# Reading a nanobody interface on the Mycoplasmopsis glycine cleavage system H protein

Target, the H protein: MKKLIGKFTLEYLDDKYEYVLRLTPDAQDELISIKELKILVKENSVYSTDELFMIIHTAKEEKEFKMPIKASIIKINNSILAKPSLISSVYDDENWIATLKDINKEEYDKLDEFAMWDRYQSLIS

Starting design, a 126-residue nanobody (VHH): EVQLQASGGGLVQAGGSLRLSCAASGRTDSVKGMAWFRQAPGKEREFVTAISRLGRYTSYTDSVKGRFTISRDNAKNTVYLEMNSLKPEDTAVYYCATVGGDGSYFYLKPEAYVYWGQGTQVTVSS

Predicted complex (target, then binder):
């Protein structure tokens, strides 16, 4: 299950006790012709809500992305650093930004469920 | 300032098909993702399906997966719902809805949606 927060979704992985950070479909659709993507946060570090963590340059503008929630960074997706267009992929194994931990569970549980997830399931069955 | 017009409903026998349309007018540049909800008599309005602004993502409630297909034609500012293998439990008023300019899409909760169509009746007889 994914939850919506700002321009992101957070998916809790129960078997790993970690969260996966991705852009919403809307945020992806706003990124036309990505030229450059910079990640400003480090693995194994803690960041507060609203700290700048990513900058994306498109053909039209520079977009700044701030931490949507206080969290510790576990892992950053090196594939989107090498190929920024992957952040807008429809495939979840390509488009993830970072894995997170130490998110306040009460704050996470209050977030709205995100309903845009079912294409992989219909193709599998 | 966005108006949504749902159409294409009707009476159909179980196993039949219908195609619903939701045409947007007014400030159509404000139209983002679109969703279909349905409401049967005596029940609350429930999420059926949604499509993202560029059509790259879709979502379906479990009871309609494999039977319903959502699509859109942005040149016509219209979203379509192809309903196949219809069942009597699909009988409802079907509403299309969109979120305004705040950027939140594809909530299961109807209160997240700002603009609503008037609805179109779908009746599936056994």
């Amino acid at each position: 299950m994914k939850k919506l927060i700002g321009k992101f979704t957070l998916e809790y992985l129960d078997d790993k006790y970690e969260y996966v950070l991705r852009l919403t479909p809307d945020a992806q659709d706003e990124l036309i012709s990505i030229k450059e993507l910079k990640i400003l946060v480090k693995e194994n570090s803690v960041y507060s809500t609203d700290e700048l963590f990513m900058i994306i340059h498109t053909a039209k503008e520079e977009k700044e992305f701030k931490m949507p929630i206080k969290a510790s960074i576990i892992k950053i997706n090196n594939s989107i650093l090498a190929k920024p267009s992957l952040i807008s992929s429809v495939y979840d194994d390509e488009n993830w930004i970072a894995t997170l931990k130490d998110i306040n569970k009460e704050e996470y549980d209050k977030l709205d469920e995100f309903a845009m997830w079912d294409r992989y399931q219909s193709l599998i069955s | 300032e966005v108006q949504l017009q749902a159409s294409g409903g009707g009476l159909v026998q179980a196993g039949g098909s219908l195609r619903l349309s939701c045409a947007a007018s007014g400030r159509t540049d404000s139209v983002k993702g679109m969703a279909w909800f349905r409401q049967a008599p005596g029940k609350e309005r429930e999420f059926v399906t949604a499509i993202s602004r560029l059509g790259r993502y879709t979502s379906y409630t479990d009871s309609v997966k494999g039977r319903f297909t959502i699509s859109r034609d942005n040149a016509k500012n219209t979203v379509y719902l192809e309903m196949n293998s219809l069942k009597p439990e699909d009988t409802a008023v079907y509403y299309c809805a969109t979120v305004g300019g705040d950027g939140s899409y594809f909530y299961l909760k109807p209160e997240a949606y700002v603009y609503w169509g008037q609805g179109t009746q779908v009746t599936v007889s056994s």

The site combines an acidic helical stretch of the target (Pro25 to Glu30), a patch around Val90, and a loop running from Asp112 to Ser122. The nanobody initially meets the helix and Val90 with CDR2, while CDR3 reaches Asp26, Leu4 and the loop. Residues are numbered sequentially along each chain, without an antibody numbering scheme.

All structures and outcomes here are computed predictions, not measurements. Each variant is compared with the reference, meaning the best design up to that point.

## 1. Thr58→Ser and Tyr107→His

This pair ranks better and becomes the reference. In CDR2, Thr58 only grazes the target's Trp117 and Asp118, whereas Ser58 makes a backbone-to-backbone hydrogen bond with Asp118. In CDR3, His107 keeps the tyrosine's contacts with the target's Leu4 and Asp112 and adds a hydrogen bond to Asp112. Both gains are plausible contributors, but neither change is tested alone.

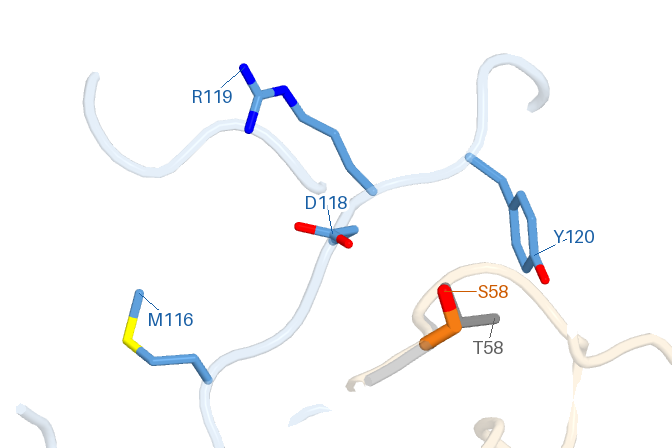
Thr58→Ser near the target's Met116, Asp118, Arg119 and Tyr120, with the old side chain gray, the new one orange and target residues blue. Only one of the repeated predictions is pictured each time, with dashes for its possible hydrogen bonds; the discussion ignores those that don't recur across predictions.

## 2. Gly55→Pro

The ranking stays about level, so the reference keeps glycine. Proline gives CDR2 a fuller contact with the target's Tyr120, which glycine hardly reaches. Elsewhere, an unfavorable approach between the binder's Asp102 and the target's Glu30 disappears, but so does the His107 hydrogen bond to Asp112. These effects may cancel.

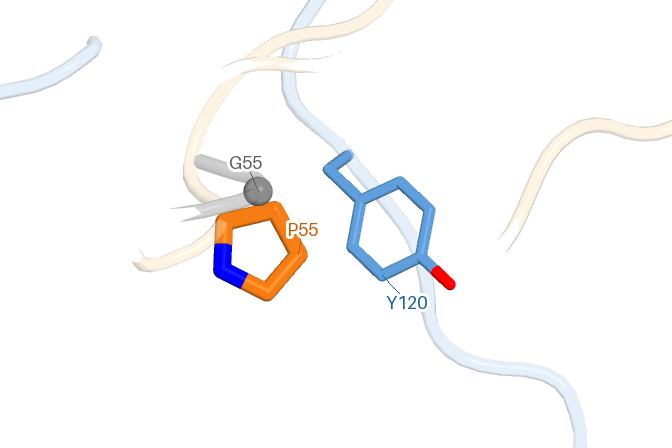
Gly55→Pro beside the target's Tyr120.

## 3. Tyr57→Phe and Leu108→His

Together these rank far worse and are dropped. The variant has no reliable placement, so only the old contacts can guide us. Tyr57 in CDR2 lies against the target's Pro25, Gln28, Val90 and Trp117, hydrogen bonding to Gln28 and the Ser89 backbone. Leu108 in CDR3 rests on Glu113 and Ala115. Losing a hydroxyl or making a greasy contact polar could each hurt.

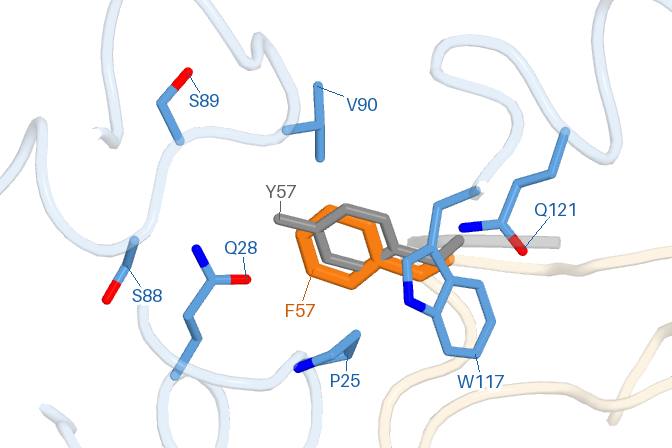
Tyr57→Phe among the target's Pro25, Gln28, Ser89, Val90 and Trp117.

## 4. Lys109→His

Histidine here ranks far worse and is not kept. The CDR3 lysine forms a salt bridge with the target's Asp112, and the variant cannot be positioned with confidence. Histidine is shorter and mostly uncharged at neutral pH, so it is probably a poor substitute opposite this carboxylate.

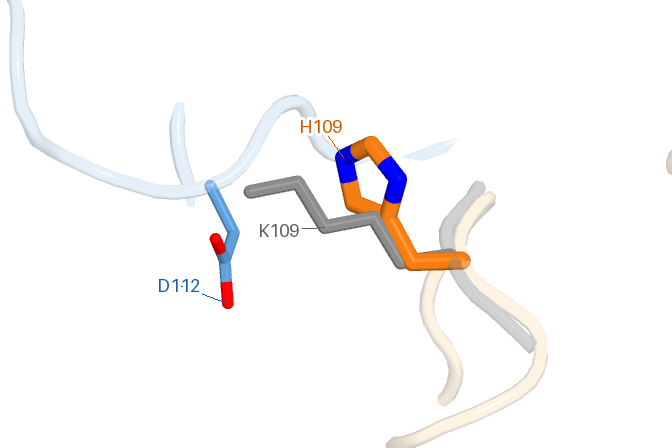
Lys109→His next to the target's Asp112.

## 5. Tyr57→Phe

On its own, this change also ranks far worse, again leaving the complex uncertain, and tyrosine stays. Phenylalanine retains the ring but lacks the hydroxyl, which points to the hydrogen bonds with the target's Gln28 and Ser89 as important. This change is enough to account for variant 3, so the effect of Leu108→His remains unknown.

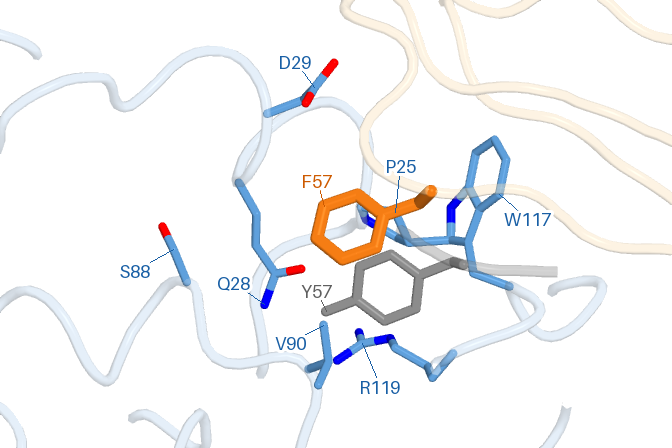
Tyr57→Phe with the target's Pro25, Gln28, Ser88, Val90 and Trp117.

## 6. Tyr105→Ser

Serine ranks better and is carried forward. The CDR3 tyrosine leans against the target's Asp26, while serine hydrogen bonds to it through both backbone and side chain. A small donor seems to suit this carboxylate better than a bulky ring. The binder's Lys32 also comes into contact with Asp26, and the repulsive pairing of Asp102 with the target's Glu30 goes away, though Arg56 loses a backbone bond to the target's Tyr120.

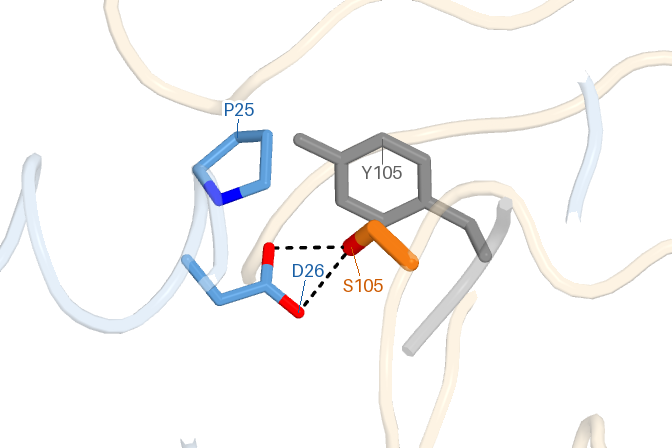
Tyr105→Ser beside the target's Pro25 and Asp26.

## 7. Lys32→Tyr

The result ranks better, giving a new reference. Lys32 in CDR1 touches the target's Asp26, yet Tyr32 has no consistent target contact. Instead, the nanobody shifts. Its Ser52 gains a hydrogen bond to Asp29, and Arg53 trades a bond to the Asp29 backbone for a salt bridge with Glu30. Arg56 gives up its Asp29 salt bridge and its bond to the Ser88 backbone. The benefit appears indirect, coming from how CDR2 settles on the helix.

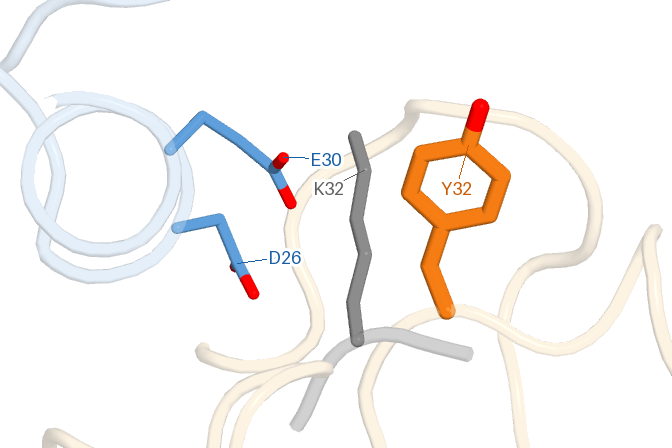
Lys32→Tyr near the target's Asp26 and Glu30.

## 8. Ser52→Glu

Glutamate ranks far worse and is discarded. Ser52 in CDR2 sits against the target's Asp29 and hydrogen bonds to it, while the variant yields no dependable arrangement. A longer, negative side chain facing Asp29, with Asp26 and Glu30 nearby, would probably bring both repulsion and crowding.

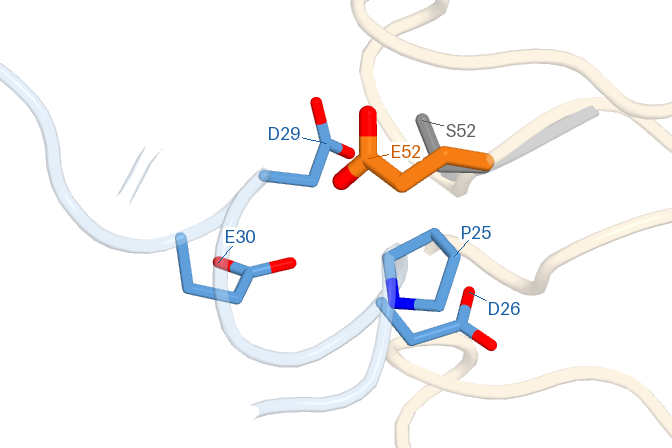
Ser52→Glu overlaid on the reference's pose, with the target's Pro25, Asp26, Asp29 and Glu30.

## 9. Arg56→Leu

This variant ranks far worse, so arginine remains. Leucine preserves the CDR2 residue's contacts with the target's Asp29 and Ile124, along with the hydrogen bond from its own backbone to Asp29. What it loses is the side-chain bond to the Asp29 backbone. That bond, plus positive charge near an acidic surface, may matter more than the similar packing suggests.

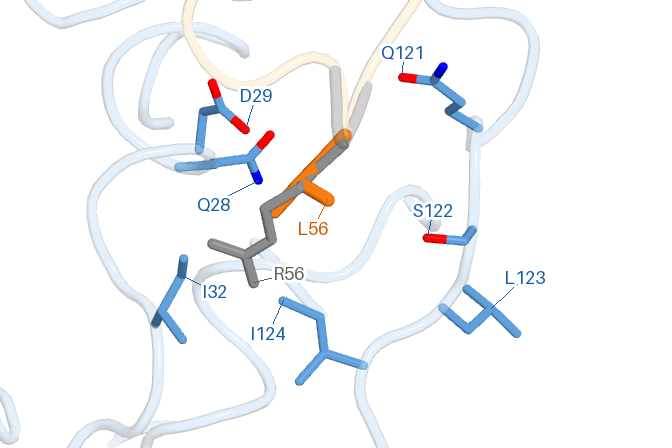
Arg56→Leu near the target's Gln28, Asp29, Ile32 and Ile124.

## 10. Tyr57→Phe

Against the current reference, phenylalanine once more ranks far worse and is left out. This time its contacts can be read: the ring still meets the target's Pro25, Gln28, Asp29 and Val90, and adds Trp117. Tyrosine's hydrogen bond, now to the Ser88 backbone, is gone, as is the bond from the binder's Arg56 backbone to Asp29. New polar contacts from the binder's Arg56, Ser58 and Ser59 do not compensate. The hydroxyl probably helps hold CDR2 in register.

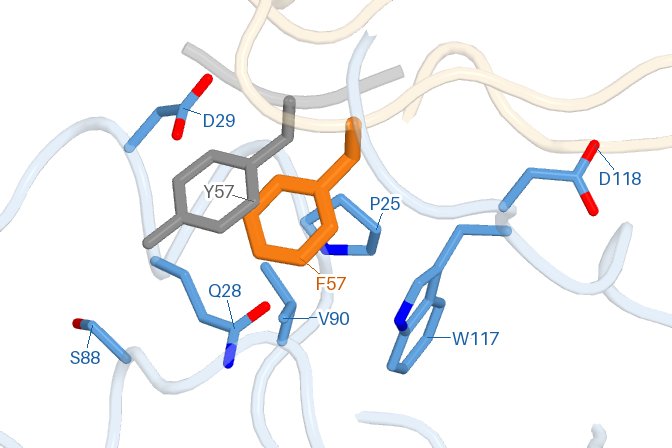
Tyr57→Phe surrounded by the target's Pro25, Gln28, Asp29, Ser88, Val90 and Trp117.

## 11. Ser52→Val

Valine ranks about the same, and serine is retained. The hydrogen bond to the target's Asp29 gives way to broader contact with Pro25, Asp26 and Asp29. The binder also loses Ser59's bond to the Ala115 backbone and framework Lys65's salt bridge with Asp118. Taken with variant 8, this suggests that position 52 needs to be compact and uncharged more than it needs a hydroxyl.

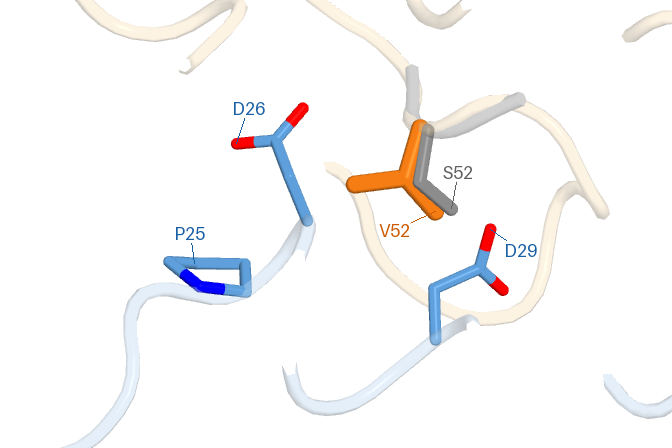
Ser52→Val against the target's Pro25, Asp26 and Asp29.

## 12. Ser59→Met

Methionine ranks far worse and is set aside. Ser59 in CDR2 hydrogen bonds to the target's Ala115 backbone, and the variant has no trustworthy docking geometry. Since variant 11 loses that bond at little apparent cost, methionine's bulk against the target loop may be the larger problem.

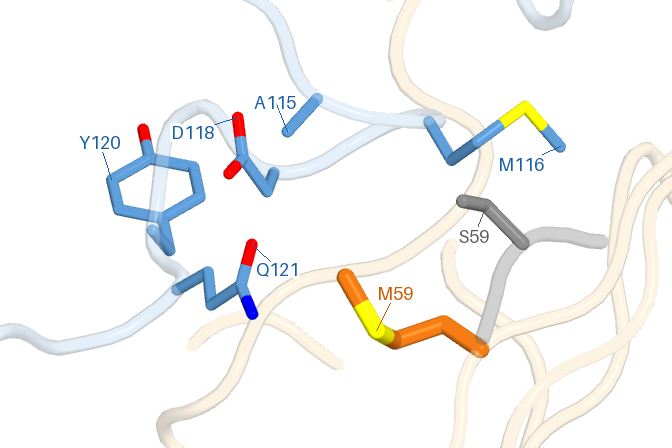
Ser59→Met near the target's Ala115, Met116, Asp118 and Tyr120.

## 13. Phe106→Pro

With proline, the design ranks far worse, so phenylalanine stays. Phe106 in CDR3 spans the target's Pro25, Asp26 and Phe114 and pairs its backbone with that of Ala115. No convincing complex emerges for the variant. Proline removes the aromatic ring and the backbone NH while restricting the loop's shape, and any of these could be responsible.

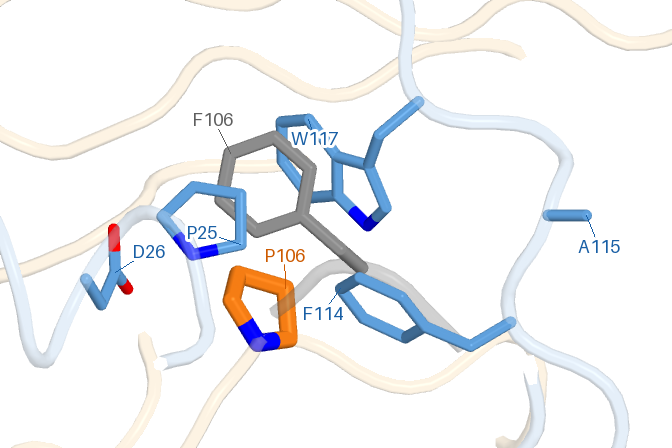
Phe106→Pro among the target's Pro25, Asp26, Phe114 and Ala115.

## 14. Arg56→Trp

Tryptophan ranks far worse and is not adopted. Arginine's contacts with the target's Asp29 and Ile124 give way to an unresolved placement. Both leucine and tryptophan lack its charge and long, flexible reach, so hydrophobic surface seems unable to replace what arginine provides.

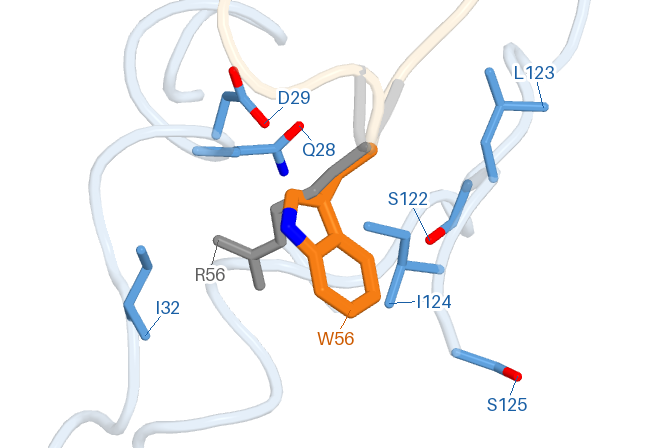
Arg56→Trp overlaid on the reference's pose, near the target's Asp29, Ile32, Ser122 and Ile124.

## 15. His107→Asn

Asparagine ranks better and is kept. Like histidine, it touches the target's Leu4 and Asp112 and hydrogen bonds to Asp112, so its own contacts do not explain the gain. Elsewhere, the binder's Lys109 regains its salt bridge with Asp112 and Arg56 bonds to the Leu31 backbone, while Lys65 loses its bridge to Asp118. The smaller amide may let its neighbors settle more favorably.

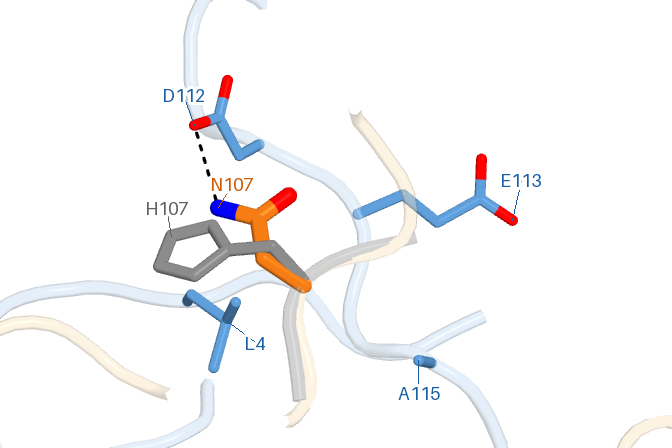
His107→Asn with the target's Leu4, Asp112, Glu113 and Ala115.

## The resulting design

Variant 15 is the best overall. It ranks far better than the start and has a confidently predicted interface. Its net changes are Lys32→Tyr, Thr58→Ser, Tyr105→Ser and Tyr107→Asn.

Final sequence: EVQLQASGGGLVQAGGSLRLSCAASGRTDSVYGMAWFRQAPGKEREFVTAISRLGRYSSYTDSVKGRFTISRDNAKNTVYLEMNSLKPEDTAVYYCATVGGDGSSFNLKPEAYVYWGQGTQVTVSS

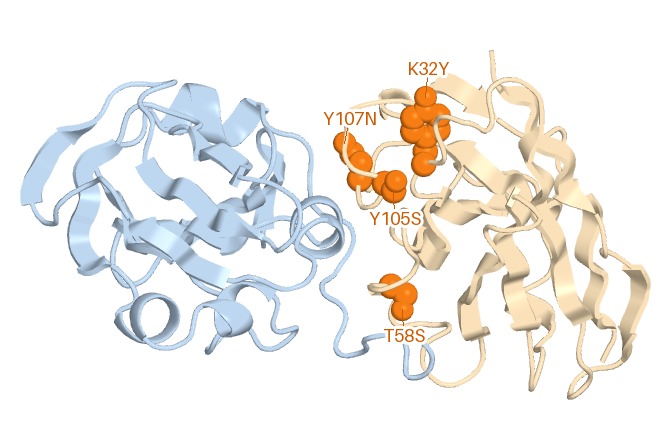
The final complex, with the target pale blue, the binder pale orange and side chains that differ from the start shown as orange spheres.

## What this target wants from a binder

The predictions favor CDR2 wrapped around the target's Asp29, with backbone hydrogen bonds from binder positions 53, 54 and 56 and a salt bridge from Arg53 to Glu30. Position 52 does well with a compact neutral residue, 56 with arginine and 59 with serine. Position 57 calls for tyrosine, with its ring against the target's Pro25 and Val90 and its hydroxyl bonding near Ser88.

In CDR3, they favor small polar residues facing the target's acids: Ser105 at Asp26, and Asn107 at Asp112 alongside a positive Lys109. Phe106 supplies aromatic packing, and both it and Leu108 pair with the target loop's backbone. Tyr32 in CDR1 seems to help indirectly.

The changes to avoid, by these predictions, are a negative charge at 52, hydrophobic replacements for Arg56, removal of the Tyr57 hydroxyl, a long side chain at 59, proline at 106 and histidine in place of Lys109.